Nanobody design against ThiS

The target was the bacterial sulfur carrier protein ThiS.

Target sequence: MILQLNGKQIDWNRNEGTVQDLLESYQLDQRIVVVERNKEIIEKKNYENTSLCDRDVIEIVHFVGGG

Starting nanobody, numbered sequentially along the chain: QVQLVESGGGLVQAGGSLRLSCAASGRSSPFLIMGWYRQAPGKQRELVAAITILGDTEYGDFVKGRFTISRGNAKNTVYLQMNSLSVEDTAVYYCAAVDEYSGPVGEDYPDDLLYWGQGTQVTVSS

Predicted structure:
Amino acid sequence: MILQLNGKQIDWNRNEGTVQDLLESYQLDQRIVVVERNKEIIEKKNYENTSLCDRDVIEIVHFVGGG
Amino acid sequence: QVQLVESGGGLVQAGGSLRLSCAASGRSSPFLIMGWYRQAPGKQRELVAAITILGDTEYGDFVKGRFTISRGNAKNTVYLQMNSLSVEDTAVYYCAAVDEYSGPVGEDYPDDLLYWGQGTQVTVSS
């Protein structure tokens, strides 16, 4: 599916998945982040239950940790 | 216009405690993430603790449960309770905040995308 991720269109190369799956694919699942999907903040308790749709607009914000 | 002001630093004996505060001024909306970095002489700046607008927290590996970050009721004030301090904790501690997201996911953001405080010195004596 195609996503707009942090202002950039990407091919996530999957037909289905959740916010949790997206975070794991970027190795951010062990980091704290703020996730917005289509301008709505998604709480951590909902990451596994929030399915992504093709062309979803996703913003992921995190602090830089030095590597 | 936006300013982050740290307070609570100082000199403390090893094993002691300090509580740092950071207050943001010049804006009414809360930051998405606030936190603390530190920099000791000759070392790179490193993440100490972060807290999101939703209350989720992250700590640097060196914290080992000794520090606790919290956010004030207005959500533009952040605190760092530091317990069991050691000489290795001696550094300048900086408050930091971010309210926007930009740049590629999983890459380091440039430092100038964050708001920074002036820093408060913490010195731990043996």

All structures and outcomes here are computed predictions about the interface, not laboratory measurements.

1. E100P+V105I was predicted to be binding-neutral. In the binder's CDR3, Pro100 rested on target Val61, which Glu100 had only grazed. Ile105 kept valine's contacts with target Leu5, Asn6, Tyr26 and Ile60 and added Leu28. The starting design remained the baseline.

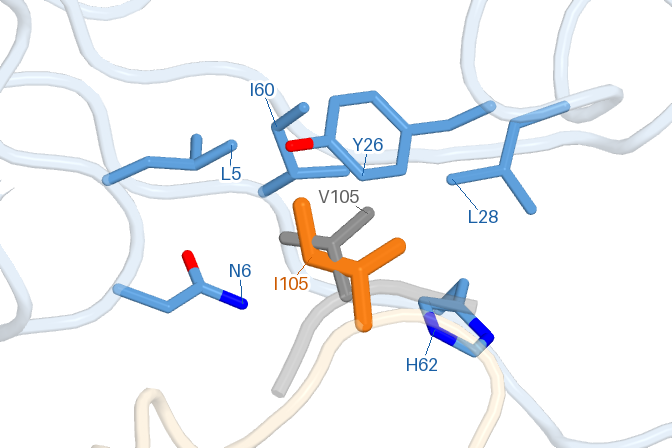
V105I is shown near target Leu5, Tyr26 and Leu28, with the old side chain gray, the new one orange and target residues blue. The close-ups each come from a single predicted structure, whose polar contacts are dashed; some don't hold up in repeat predictions, and the text doesn't count them.

2. The L32K+E58D+S102R+Y109E candidate, modelled with the target, seemed a stronger binder and became the baseline. In CDR1, Lys32 kept leucine's contacts and added a salt bridge to target Glu36. Arg102 bridged to target Glu59, where serine had lacked a steady partner. Asp58 in CDR2 lost glutamate's bridge to target Arg31, and Glu109 largely left target Val64. The new charge pairs may have outweighed these losses.

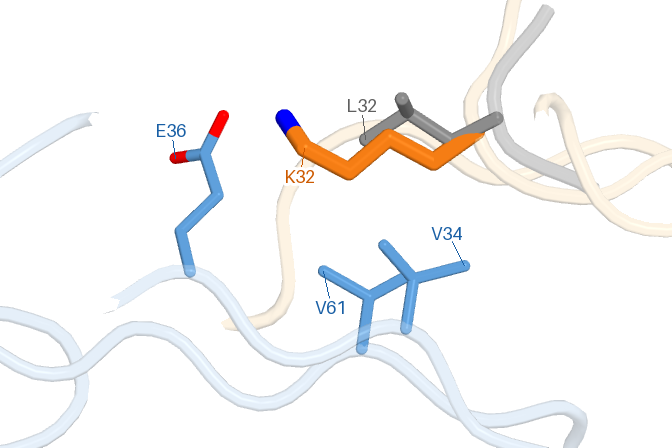
L32K is shown with target Val34, Glu36 and Val61.

3. Versus the baseline, I33G+A97L+D99N+R102K was predicted to bind far worse. Gly33 gave up isoleucine's packing across target Val34, Val61, His62 and Phe63, probably leaving a cavity, and Lys102 lost the bridge to target Glu59. Binder positions 97 and 99 lost only faint contacts.

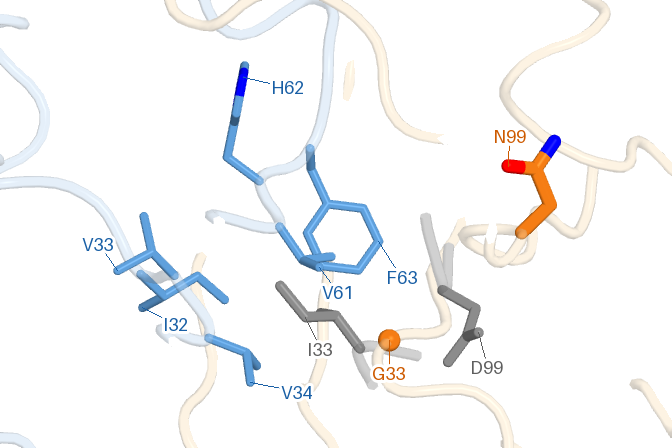
I33G and D99N are shown with target Val34, Val61 and Phe63.

4. Against the target, V105I made for an essentially unchanged binder in the model. Isoleucine again added target Leu28 to valine's contacts, suggesting that this patch accepted extra bulk without rewarding it. The change was not kept.

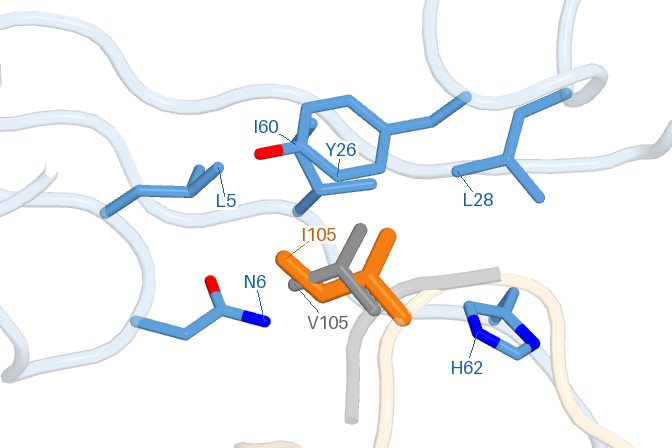
V105I is shown with target Leu5, Asn6, Tyr26 and Leu28.

5. I33F+G106L was predicted to reduce affinity. Phe33 extended isoleucine's contacts to target Ile32 and Val33, though its ring may have crowded the site. In CDR3, Leu106 met target Tyr26 but lost glycine's backbone hydrogen bond to target His62. Either change could have been responsible.

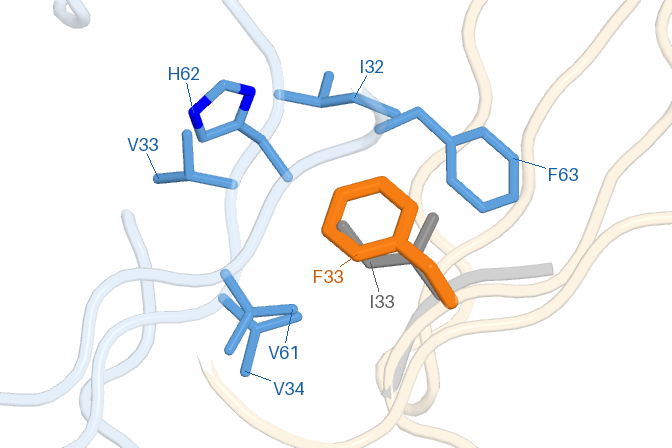
I33F is shown with target Ile32, Val33, Val34 and Phe63.

6. K32F+L54Y+T57H+E109W was a large predicted loss for binding. Phe32 could not keep the salt bridge to target Glu36. In CDR2, Tyr54 traded target Ile41 for Val34 and hydrogen bonds to target Tyr47 and the Val33 backbone, while His57 stayed peripheral. Trp109 spread over target Val61, His62 and Val64, so more aromatic contact was evidently not enough.

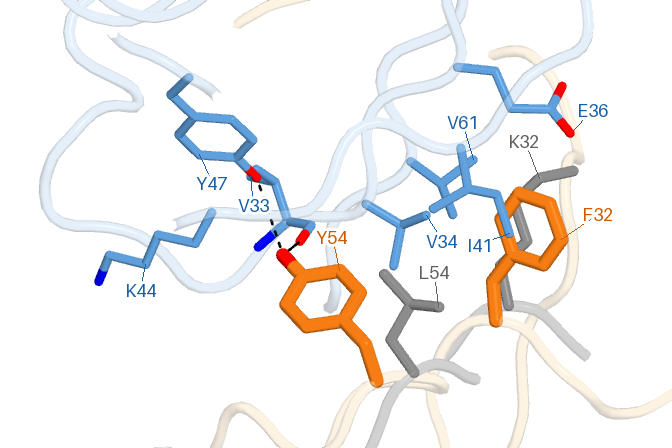
L54Y and K32F are shown with target Val33, Val34, Glu36 and Tyr47.

7. Modelled in the complex, E100K+Y101R appeared a stronger binder and became the baseline. Lys100 only brushed target Glu59 and Val61. Arg101 stayed against target His62 but lost a backbone hydrogen bond to target Asn6. These contacts explained little, though added positive charge near acidic target Glu59 may have helped.

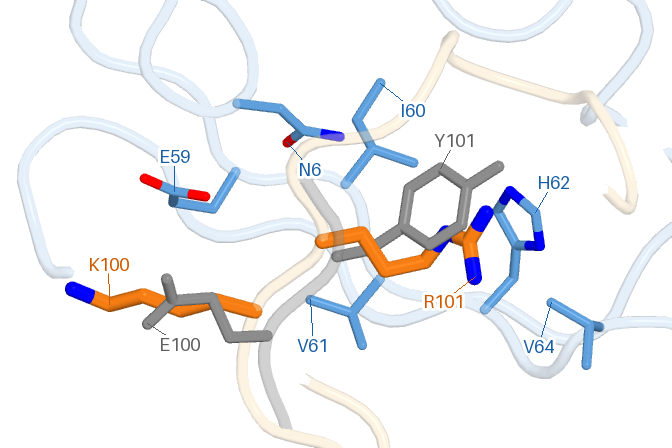
Y101R and E100K are shown with target Asn6, Glu59, Val61 and His62.

8. Compared with the baseline, T57V+D99I was expected to bind worse. Like the residues they replaced, Val57 only skimmed target Ile32 and Ile99 only skimmed target Val61. The cost may have been indirect, since binder Asp108 lost its salt bridge to target Arg31 and its packing against Gly65.

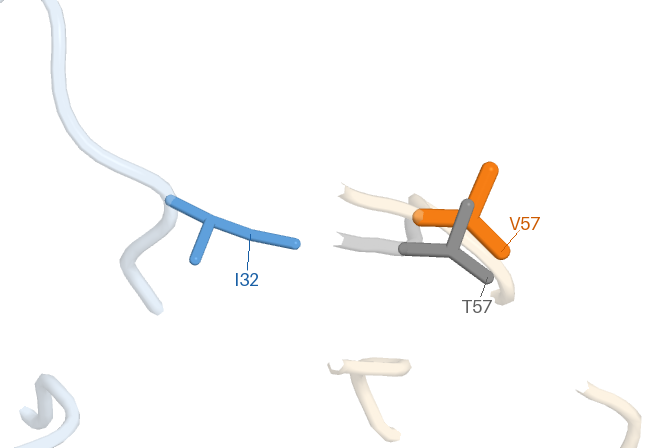
T57V is shown with target Ile32.

9. I33Y+R102H+G106L+D108Q made for a far worse binder in the prediction. Tyr33 hydrogen-bonded to the backbone of target Ile32 but left Val34. His102 and Gln108 lost the salt bridges to target Glu59 and Arg31, respectively, and Leu106 lost backbone hydrogen bonds to target Arg31 and His62. Much of CDR3's polar anchoring disappeared at once.

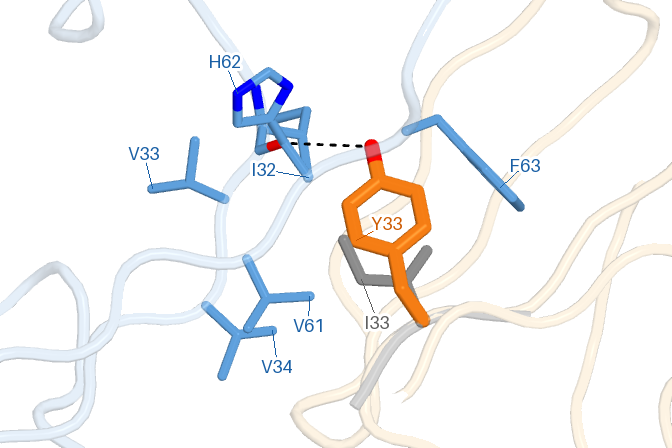
I33Y is shown with target Ile32, Val34, Val61 and Phe63.

10. D58E+R102S lowered the computed affinity. Glu58 regained its salt bridge to target Arg31 and its hydrogen bond to the Ile32 backbone. Ser102, however, lost the bridge to target Glu59 and most contact with Asn6 and Gly7, suggesting that the long, charged arginine mattered more than the restored contacts.

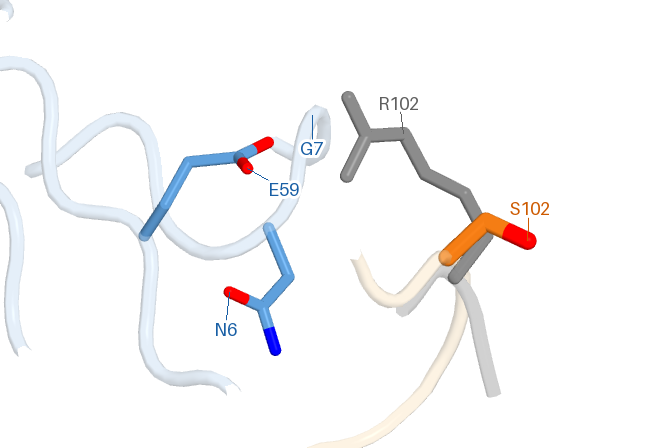
R102S is shown with target Asn6, Gly7 and Glu59.

11. D58K was a predicted gain for binding and became the baseline. Lysine lay against target Ile32, as aspartate had. Binder Ala50 and Thr52 now also met that residue, and binder Ile33 reached target Val33, although binder Lys32 lost its bridge to target Glu36. Lysine's longer aliphatic stem may have suited this hydrophobic patch better.

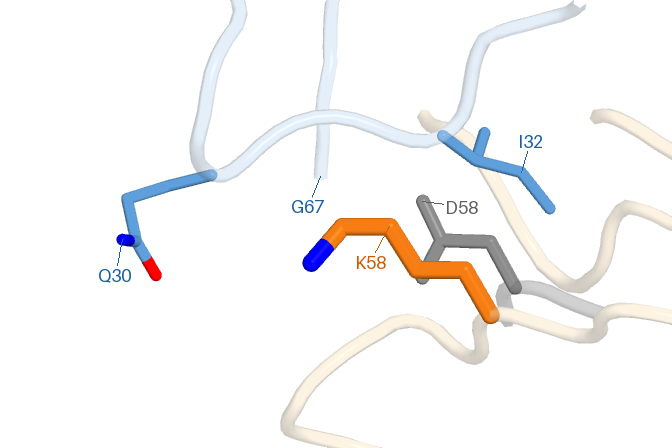
D58K is shown with target Gln30, Ile32 and Gly67.

12. The modelled I33V+M34Y+T52M+K58W candidate seemed a much weaker binder. The shorter Val33 held only target Phe63, and Met52 lost target Ile32. Binder Tyr34 remained marginal, while Trp58 kept lysine's contact with target Ile32. Thinner packing at the hydrophobic centre was a plausible cause, though no change was isolated.

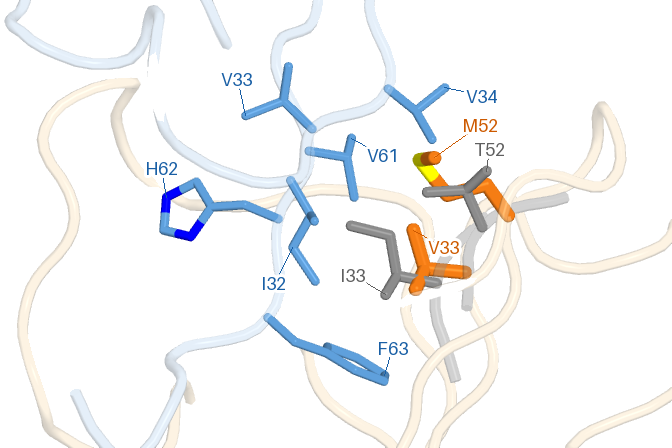
I33V and T52M are shown with target Ile32, Val34, Val61 and Phe63.

13. Relative to the baseline, M34I+D56F+A96V+G106L was predicted to bind much worse. Ile34 and Val96 left their contacts with target Phe63 much as before, and Phe56 gained target Lys44. Leu106 lost the backbone bond to target His62, and binder Arg102 lost its salt bridge. Glycine may have permitted a loop shape that leucine disfavored.

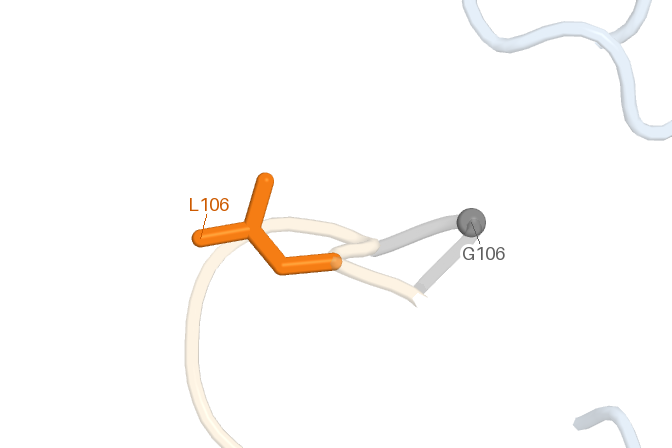
G106L is shown with the old binder laid onto the new pose and no target residue close enough to draw.

14. Against the target, R101Y made for a worse binder in the model. Arginine had rested on target Val61, whereas tyrosine only skirted Asn6, Ile60 and Val61. This lone reversion supported a role for binder Arg101, perhaps through both reach and charge.

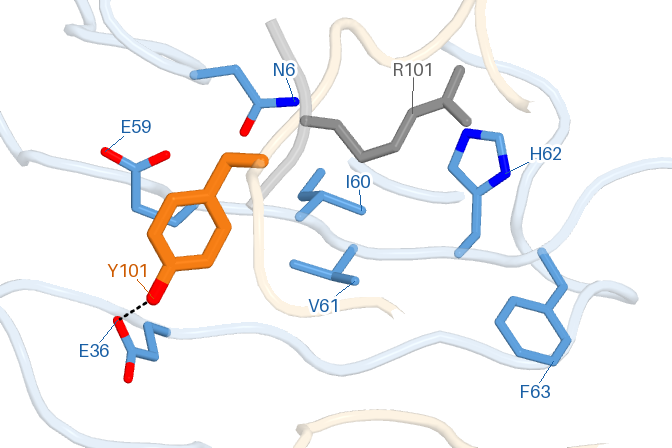
R101Y is shown with target Asn6, Glu59, Ile60 and Val61.

15. A96Y was computed to be an affinity-reducing change. At the base of CDR3, alanine had sat against target Phe63, which tyrosine scarcely contacted. The binder's framework Tyr37 also lost that residue, suggesting that the larger ring disturbed a close fit.

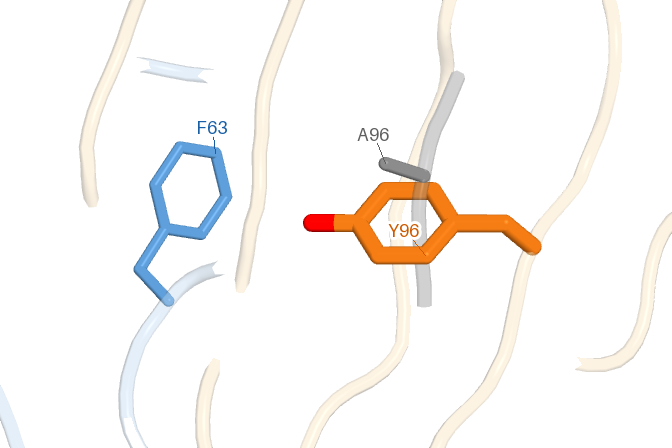
A96Y is shown with target Phe63.

16. K32L was a large loss for predicted binding. Leucine contacted target Val34 and Val61 just as lysine had, so local packing did not explain the result. Elsewhere, binder Arg102 lost its bridge to target Glu59 and binder Ala96 left target Phe63. Lysine's charge may have helped position the binder even without a steady salt bridge.

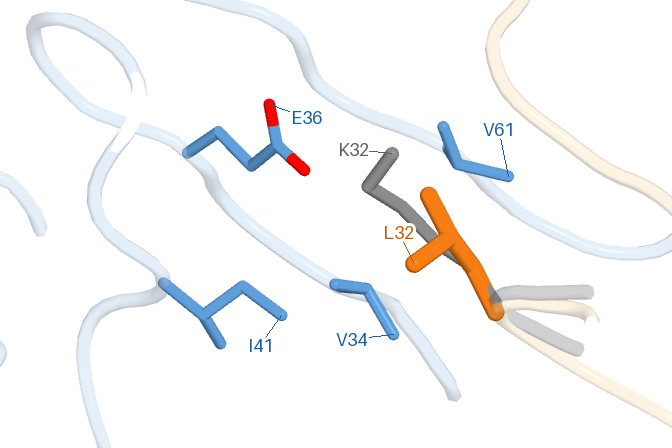
K32L is shown with target Val34, Glu36 and Val61.

17. Modelled with the target, G35V+D108S appeared a far weaker binder. Ser108 lost aspartate's bridge to target Arg31 and its hydrogen bond to the Gly65 backbone. Val35 pressed on target Phe63, which glycine had hardly reached, while binder Tyr37 lost its packing there and on target Val64. Both lost anchoring and crowding may have contributed.

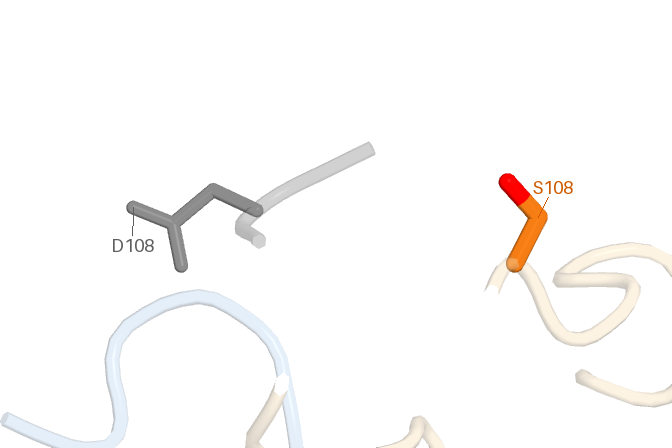
D108S is shown with the old binder overlaid on the new pose and no target residue near enough to draw.

18. Versus the baseline, T52V+D108E was expected to bind far worse. Val52 kept threonine's contacts with target Ile32 and Val34. Glu108 still bridged to target Arg31 but lost Gly65, and binder Arg102 lost its bridge to target Glu59. Side-chain length may have mattered at position 108, although losing the Thr52 hydroxyl could also have counted.

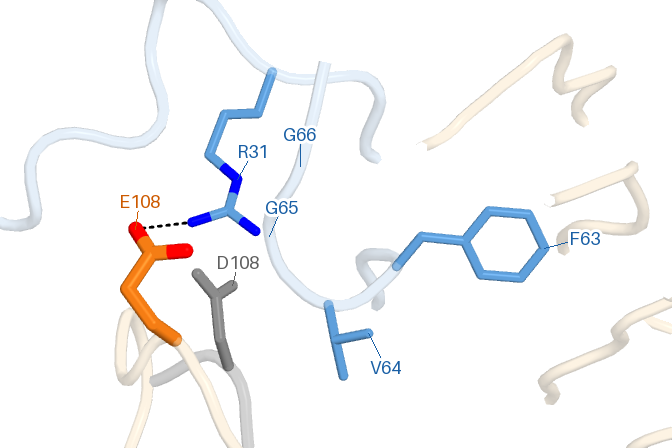
D108E is shown with target Arg31, Val64 and Gly65.

19. D108I reduced the predicted affinity. Isoleucine lay against target Val64 but gave up the salt bridge to Arg31 and the hydrogen bond to Gly65. Hydrophobic contact apparently could not replace the carboxylate's polar interactions.

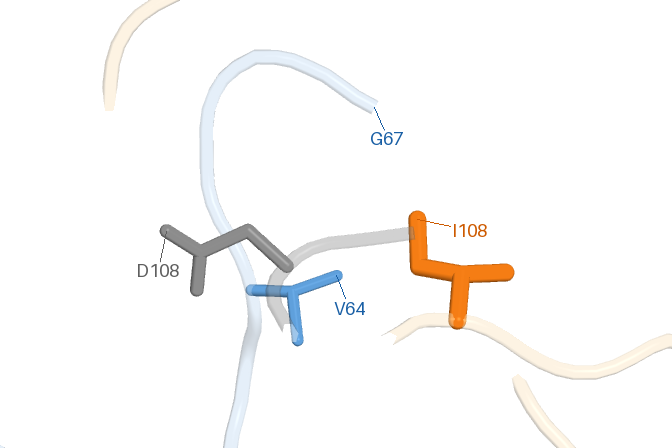
D108I is shown near target Val64 and Gly67, with the old binder laid onto the new pose.

The best design was candidate 11, carrying L32K+E58K+E100K+Y101R+S102R+Y109E relative to the start. It was predicted to bind far better than the starting nanobody, with moderate confidence in the modelled interface.

Final sequence: QVQLVESGGGLVQAGGSLRLSCAASGRSSPFKIMGWYRQAPGKQRELVAAITILGDTKYGDFVKGRFTISRGNAKNTVYLQMNSLSVEDTAVYYCAAVDKRRGPVGEDEPDDLLYWGQGTQVTVSS

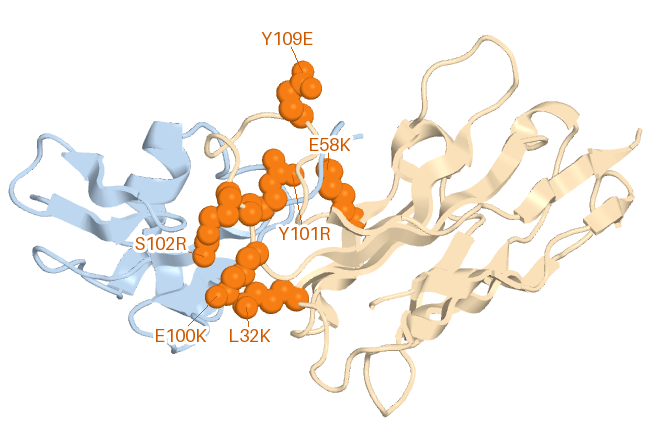
The whole final complex is shown with the target pale blue, the binder pale orange and side chains that differ from the start as orange spheres.

The predictions favored a closely fitted hydrophobic centre. Binder Ile33 spanned target Val33, Val34 and Val61 to Phe63, while binder Tyr37, Ala50, Ala96, Val98 and Leu114 surrounded target Phe63. Position 96 did better with alanine than tyrosine. Every candidate that shrank or enlarged binder Ile33 fared worse, though each carried other changes too.

Around that centre, the predictions favored long, positively charged binder side chains. Single changes supported Lys32, Lys58 and Arg101, and combined changes pointed to Arg102 opposite target Glu59. Binder position 108 instead suited aspartate, which reached both target Arg31 and the Gly65 backbone. Binder Gly106 also seemed worth keeping for its backbone bond to target His62. The predictions argued against crowding target Phe63 or trading these charged and backbone interactions for extra hydrophobic contact.